The target is a DUF3489 domain-containing protein from Alphaproteobacteria.

Target sequence: MASQTPKSSNHKKSKANTAAVSKAATAKPSKLDRVVTLLRQKKGASLEELCTITGWQIHSVRGAIAGSLKKKGHVITSEKIDGIRRYRIGETE

Starting nanobody, numbered sequentially: QVQLVESGGGLVQAGGTLKLSCAASGSISSIYAMAWYRQAPGKQRELVASIFKGGETNYADSVKGRFTISKDNAENTLYLRMNSLKPEDTAVYYCKALDYESGYLYSYWGQGTQVTVSS

The two are predicted to dock like this:
Amino acid sequence: MASQTPKSSNHKKSKANTAAVSKAATAKPSKLDRVVTLLRQKKGASLEELCTITGWQIHSVRGAIAGSLKKKGHVITSEKIDGIRRYRIGETE
Amino acid sequence: QVQLVESGGGLVQAGGTLKLSCAASGSISSIYAMAWYRQAPGKQRELVASIFKGGETNYADSVKGRFTISKDNAENTLYLRMNSLKPEDTAVYYCKALDYESGYLYSYWGQGTQVTVSS
């Protein structure tokens, strides 16, 4: 599935003849993979930290958390630490 | 333990050029990403440009084609070359670094440098 022409929500399940499928083991991680990496760490990540590693605007980071990651089955939790909301992947599903 | 010091700001005429520097010092283990943010008075701080480990760069749409982010790994210094400056680029510019080692994320900010673009 292509990522950008019509409003296809599926880039999901597309393997997309994307050249990306098999090179993931040693290649530069996708931007979504970078988000998951930070969200799995013990303290999680703030929205700004996620913007920094992806180059995305904050609304795109929110969209990934509220949409893309949840559709992939991740459970996202958050808490405020020192006035900053930090997000984490909880593996309760 | 990481300190970030920005420099290179100032007053410049519209259409002008500035080059910002951000020197990183202290116990730097593994820089995962670095970025420039900016904040105009009364506005939210916004991402301007970022560089991910391995060299991938990203830019806000408002600065693409005008700004260039780069990093000197030997000197641990991040740069932002800003060309064709506009009054709407007026802001305090902040350097940010993410250091990620063995599952621990550390986030550092500089104190900022003022850029003022007069018309």

All structures and binding effects here come from computed models of the complex, not from measurements.

## Round 1

Q: Binder Glu56 forms salt bridges with target Lys28, Lys31 and Arg34, while Gly103 grazes target Gln41. What does p.Glu56Ser + p.Gly103Asp do?

A: Computed binding drops sharply, leaving no reliable pose. Losing the acid beside three basic residues is a plausible cause.

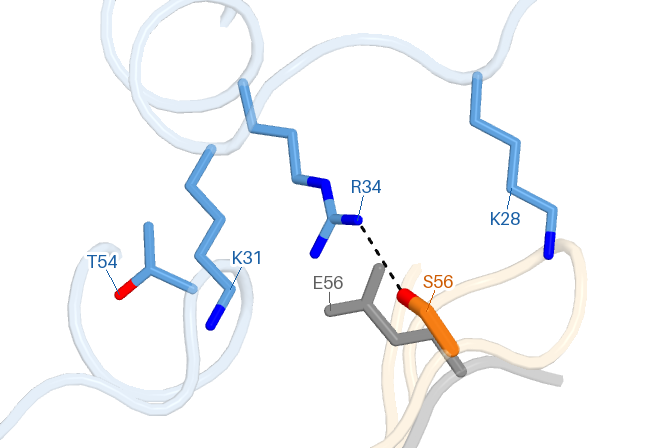
p.Glu56Ser near target Lys28, Lys31 and Arg34, with the old side chain gray, the new orange and the target blue. In every panel, a dashed line is a polar contact in that particular model; some don't hold up in repeat predictions, and the text doesn't count them.

## Round 2

Q: Binder Tyr32 rests against target Leu38 and Ile53, and Glu56 pairs with the basic cluster. How does p.Tyr32Phe + p.Glu56Gly fare?

A: It is predicted to be very damaging. Again the binder cannot be placed confidently, which points toward the shared loss of Glu56.

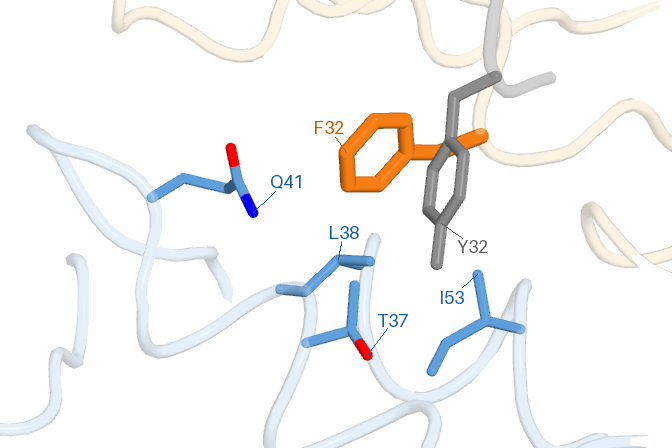
p.Tyr32Phe near target Leu38 and Ile53.

## Round 3

Q: Binder Ser29 and Ser102 lack steady target contacts. What follows from p.Ser29Gly + p.Ser102Tyr?

A: The pair comes out behind in the prediction. Neither new residue engages the target, so contacts offer no explanation.

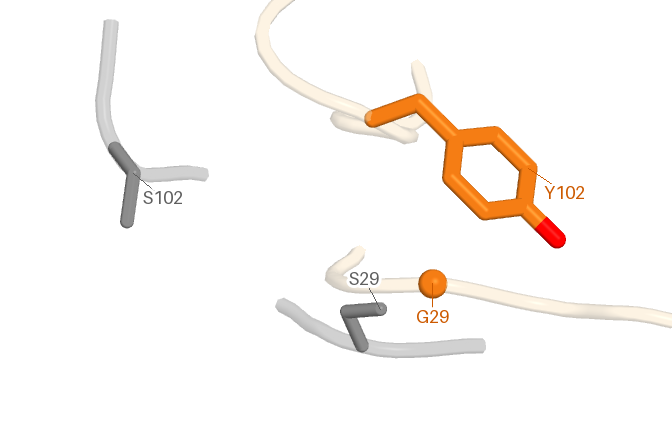
p.Ser29Gly + p.Ser102Tyr, with no target residue close enough to draw.

## Round 4

Q: Binder Phe52 lies against target Arg34 and Ile53, and Tyr104 brushes target Gln41. What about p.Phe52Leu + p.Tyr104Asp?

A: It is predicted to be tolerated, with little change, and is not kept. Leu52 retains both partners and Asp104 meets target Lys43. New hydrogen bonds from binder Lys96 may offset losses such as the Glu56 bridge to target Lys31.

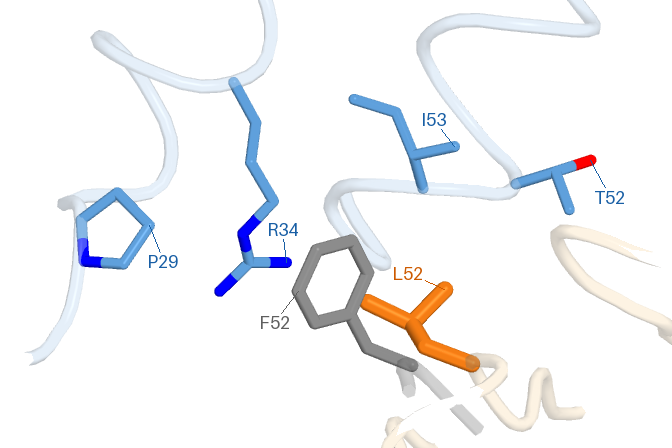
p.Phe52Leu near target Arg34 and Ile53.

## Round 5

Q: Binder Ser107 touches target Glu49, and Phe52 covers target Arg34 and Ile53. How does p.Phe52Thr + p.Ser107Arg compare?

A: Computed binding goes down. In a changed pose, Thr52 only skims target Thr52, while Arg107 bridges to target Glu49 but approaches target Arg86. Repulsion and lost packing may outweigh the new bridge.

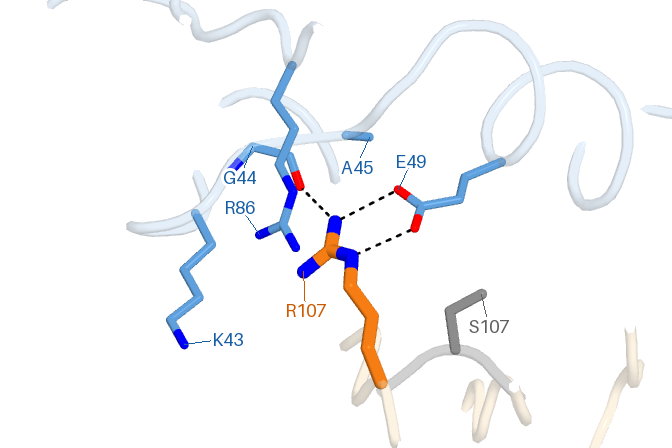
p.Ser107Arg near target Glu49 and Arg86.

## Round 6

Q: Binder Tyr32 and Phe52 share target Ile53. What happens with p.Tyr32Ile + p.Phe52Arg?

A: The prediction puts it far behind. The binder repositions, with both new residues against target Thr52 and Ile32 also on target Ile53. Arginine probably suits the neighborhood of target Arg34 poorly.

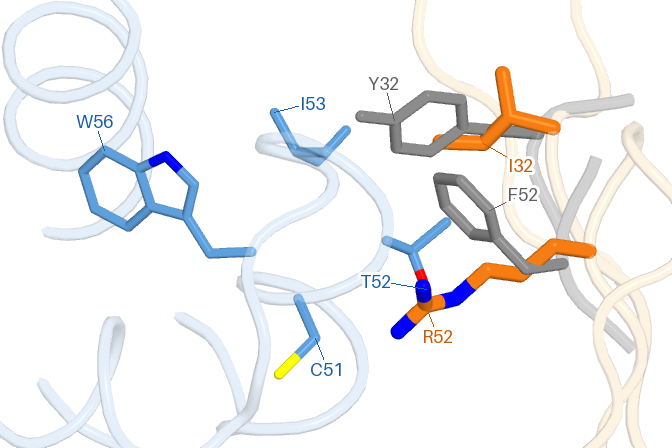
p.Tyr32Ile + p.Phe52Arg near target Thr52 and Ile53, with the old binder overlaid on the new pose.

## Round 7

Q: The same binder rings also reach target Leu38 and Arg34, respectively. What does p.Tyr32Asn + p.Phe52Trp do?

A: It is predicted to be damaging. Trp52 adds target Lys28 and Pro29 to its contacts, but Asn32 loses Leu38 and hardly reaches Ile53. The larger ring may not compensate for that gap.

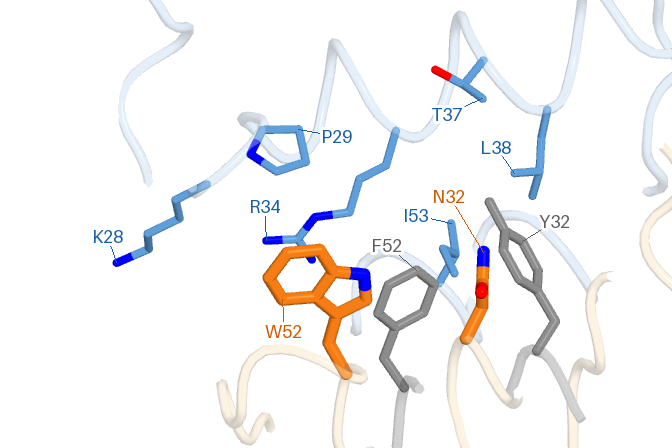
p.Tyr32Asn + p.Phe52Trp near target Pro29, Arg34, Leu38 and Ile53.

## Round 8

Q: Binder Ala33 joins Tyr32 against target Ile53. How does p.Tyr32Glu + p.Ala33Thr fare?

A: Computed binding falls steeply, and no dependable pose emerges. A charge beside hydrophobic target Leu38 and Ile53 is probably costly, and Thr33 may add crowding.

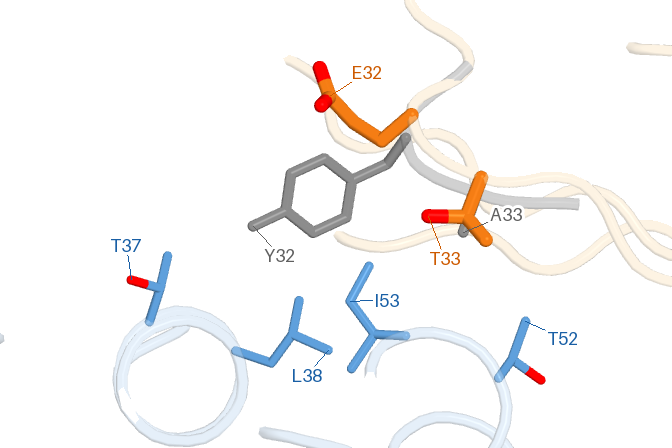
p.Tyr32Glu + p.Ala33Thr near target Leu38 and Ile53.

## Round 9

Q: In the binder's CDR3 loop, Tyr100 and Tyr104 both graze target Gln41. What about p.Tyr100Ile + p.Tyr104Val?

A: It comes out ahead in the prediction and becomes the best design so far. Ile100 settles against target Gln41, and Val104 against target Lys42 and Lys43. The backbones of binder Ser102 and Gly103 gain hydrogen bonds to Lys42, suggesting that smaller side chains let the loop approach more closely.

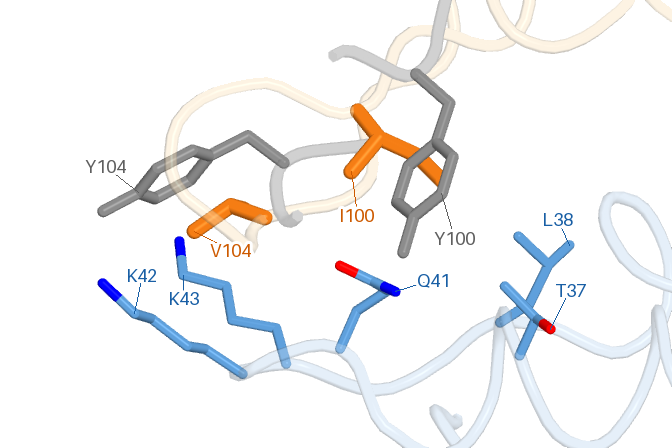
p.Tyr100Ile + p.Tyr104Val near target Gln41, Lys42 and Lys43.

## Round 10

Q: Binder Asn58 hydrogen-bonds to target Lys31 and touches Gly55, while binder Ile100 meets target Gln41. What follows from p.Asn58Leu + p.Ile100Ser?

A: Computed binding goes down sharply. Leu58 touches target Thr54 but cannot replace the hydrogen bond, Ser100 scarcely reaches Gln41, and binder Tyr32 leaves target Leu38. These losses probably add up.

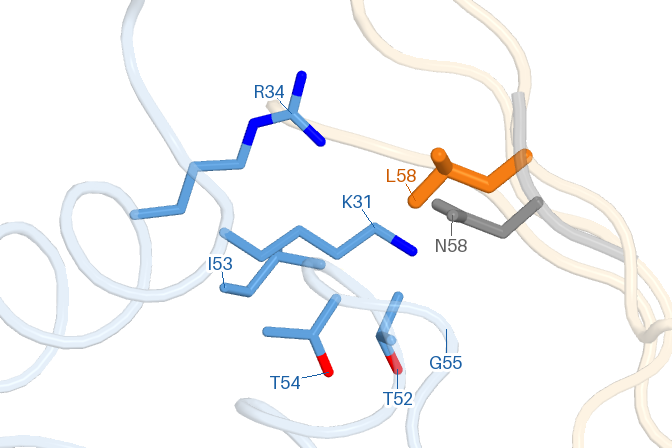
p.Asn58Leu near target Lys31, Thr54 and Gly55.

## Round 11

Q: Binder Ile100 contacts target Gln41, and Gly103 shares a backbone hydrogen bond with target Lys42. How does p.Ile100Val + p.Gly103Val compare?

A: It is predicted to be very damaging. Val103 keeps its bond, but Val100 only brushes Gln41, binder Ser102 loses target Lys42, and Val104 loses target Lys43. Replacing flexible glycine may distort the loop while shortening residue 100 loosens it.

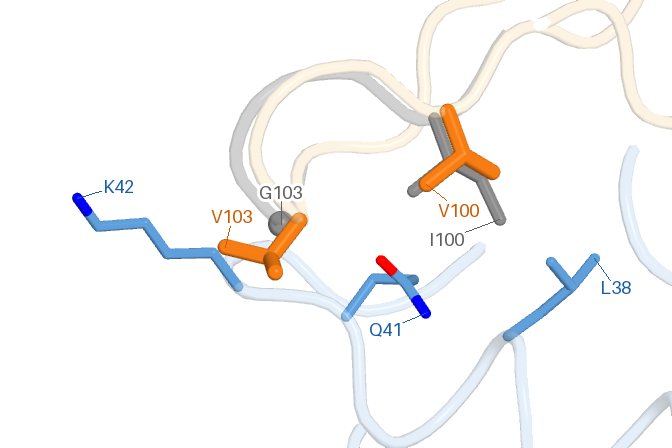
p.Ile100Val + p.Gly103Val near target Gln41 and Lys42.

## Round 12

Q: Binder Tyr32 touches target Leu38 and Ile53, Glu56 pairs with target Arg34, and Ile100 meets target Gln41. What does p.Tyr32Asp + p.Glu56Met + p.Ile100Phe do?

A: It lands far behind in the prediction. The pose changes, moving Asp32 to target Thr52, Met56 to target Cys51, Gln57 and Ile58, and Phe100 to target Arg34 and Ile53. Losing both the tyrosine and the acid likely undermines the earlier arrangement.

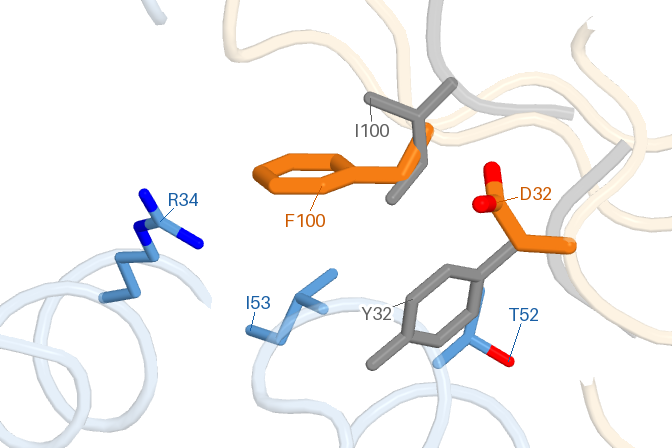
p.Tyr32Asp + p.Ile100Phe near target Arg34, Thr52 and Ile53, with the old binder overlaid on the new pose.

## Round 13

Q: Binder Ala35 grazes target Thr52, and Val104 touches target Lys42 and Lys43. Binder Leu105 nestles among target Leu38, Gln41, Ala45 and Glu49, its backbone bonding to Arg86. What about p.Ala35Asn + p.Val104Gln + p.Leu105Ser?

A: Computed binding falls a long way. Asn35 and Ser105 hydrogen-bond to target Thr52 and Gln41, respectively, while Gln104 makes little contact. The polar bonds apparently cannot replace the nonpolar packing.

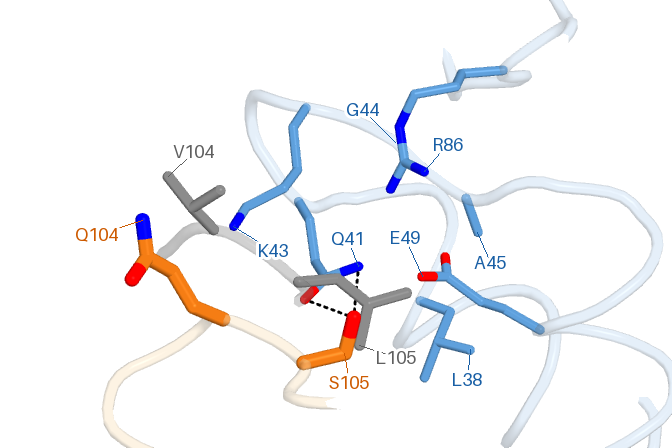
p.Val104Gln + p.Leu105Ser near target Leu38, Gln41, Lys43 and Ala45.

## Round 14

Q: Binder Phe52 now rests on target Arg34, and Asn58 engages target Lys31 and Gly55. How does p.Phe52Leu + p.Asn58Thr fare?

A: It is predicted to be advantageous, and both mutations carry forward. Leu52 reaches target Ile53 as well as Arg34, while Thr58 keeps only Gly55. Regained Ile53 packing may help, which would fit round 4, where phenylalanine already had that contact.

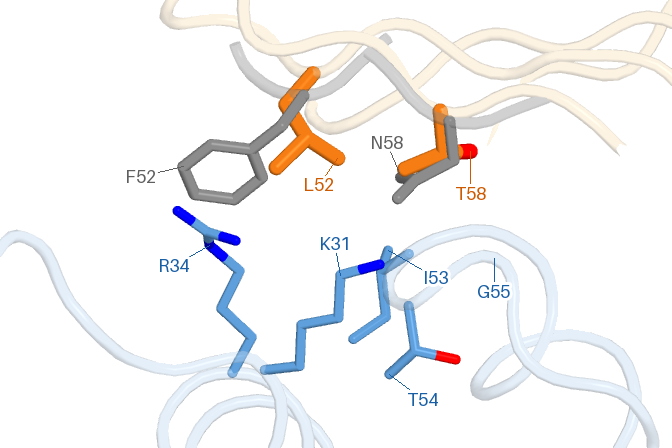
p.Phe52Leu + p.Asn58Thr near target Arg34, Ile53 and Gly55.

## Round 15

Q: Binder Ser29 and Lys53 make no lasting target contact, and Thr58 touches target Gly55. What happens with p.Ser29Gly + p.Lys53Asp + p.Thr58Asn?

A: Computed binding goes up, making this the best design so far. Asp53 forms a salt bridge with target Arg34, and Asn58 hydrogen-bonds to target Lys31 and the Ile53 backbone. Binder Tyr32 gains target Arg34 and Thr37, while Gly29 stays unengaged. Reversing the charge beside a basic patch plausibly helps, though no mutation is isolated.

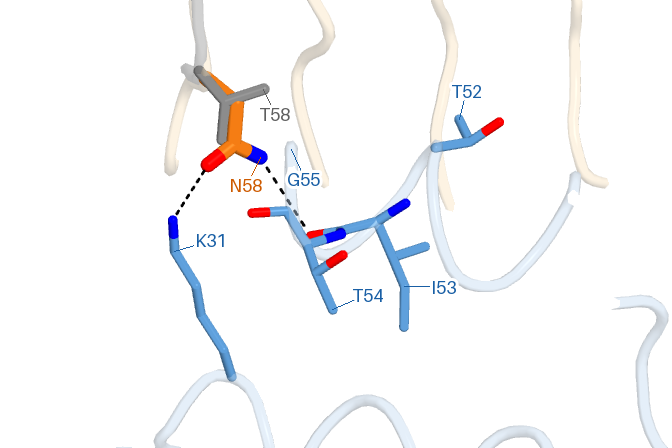
p.Thr58Asn near target Lys31, Ile53 and Gly55.

## Round 16

Q: Binder Tyr32 hydrogen-bonds to target Arg34 and touches Thr37, Leu38 and Ile53. Binder Val104 meets target Lys42 and Lys43, and Leu105 fills the site around target Leu38 and Ala45. What does p.Tyr32Phe + p.Val104Ala + p.Leu105Val do?

A: It comes out behind in the prediction. Packing shrinks to target Leu38 for Phe32, target Lys43 for Ala104 and target Gln41 for Val105, and binder Asp53 loses its salt bridge. The missing hydroxyl and shorter side chains may all contribute.

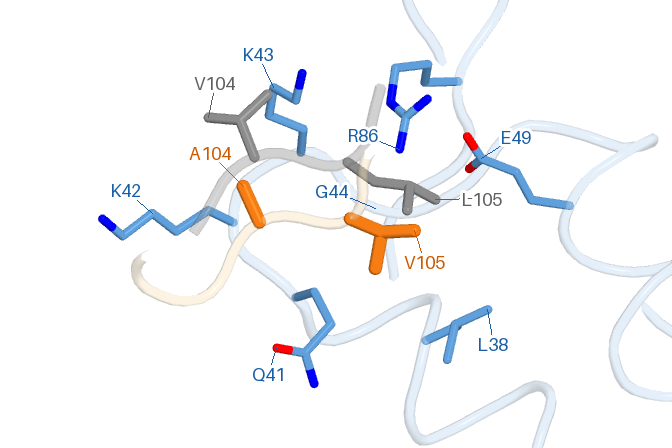
p.Val104Ala + p.Leu105Val near target Leu38, Gln41 and Lys43.

## What the predictions favor

The best design overall comes from round 15 and is predicted to be far ahead of the start. It carries p.Ser29Gly + p.Phe52Leu + p.Lys53Asp + p.Tyr100Ile + p.Tyr104Val.

Final sequence: QVQLVESGGGLVQAGGTLKLSCAASGSIGSIYAMAWYRQAPGKQRELVASILDGGETNYADSVKGRFTISKDNAENTLYLRMNSLKPEDTAVYYCKALDIESGVLYSYWGQGTQVTVSS

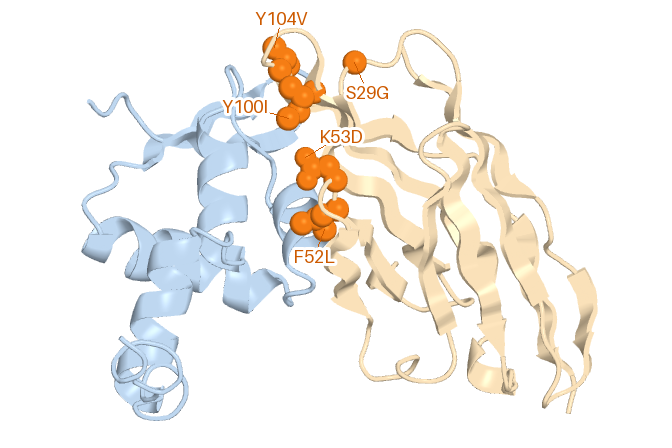
The final complex, with the target pale blue, the binder pale orange and side chains that differ from the start as orange spheres.

Because mutations always came in groups, preferences at single positions are inferences. Facing target Lys31 and Arg34, the predictions favor acids at binder positions 53 and 56, with Asn58 supplying hydrogen bonds. Around target Leu38 and Ile53, they favor binder Tyr32 and a medium-sized hydrophobic residue, Leu52.

Along target Gln41 to Ala45, they favor aliphatic Ile100, Val104 and Leu105 in the binder, with Gly103 in the loop. Binder Tyr37, Arg45 and Lys96 were never varied, but provide modelled polar links to target Glu48 and Thr52.

The predictions argue against replacing binder Tyr32 or Glu56, placing arginine near the target's own arginines, and shortening the nonpolar side chains at binder positions 100, 104 and 105 or making them polar.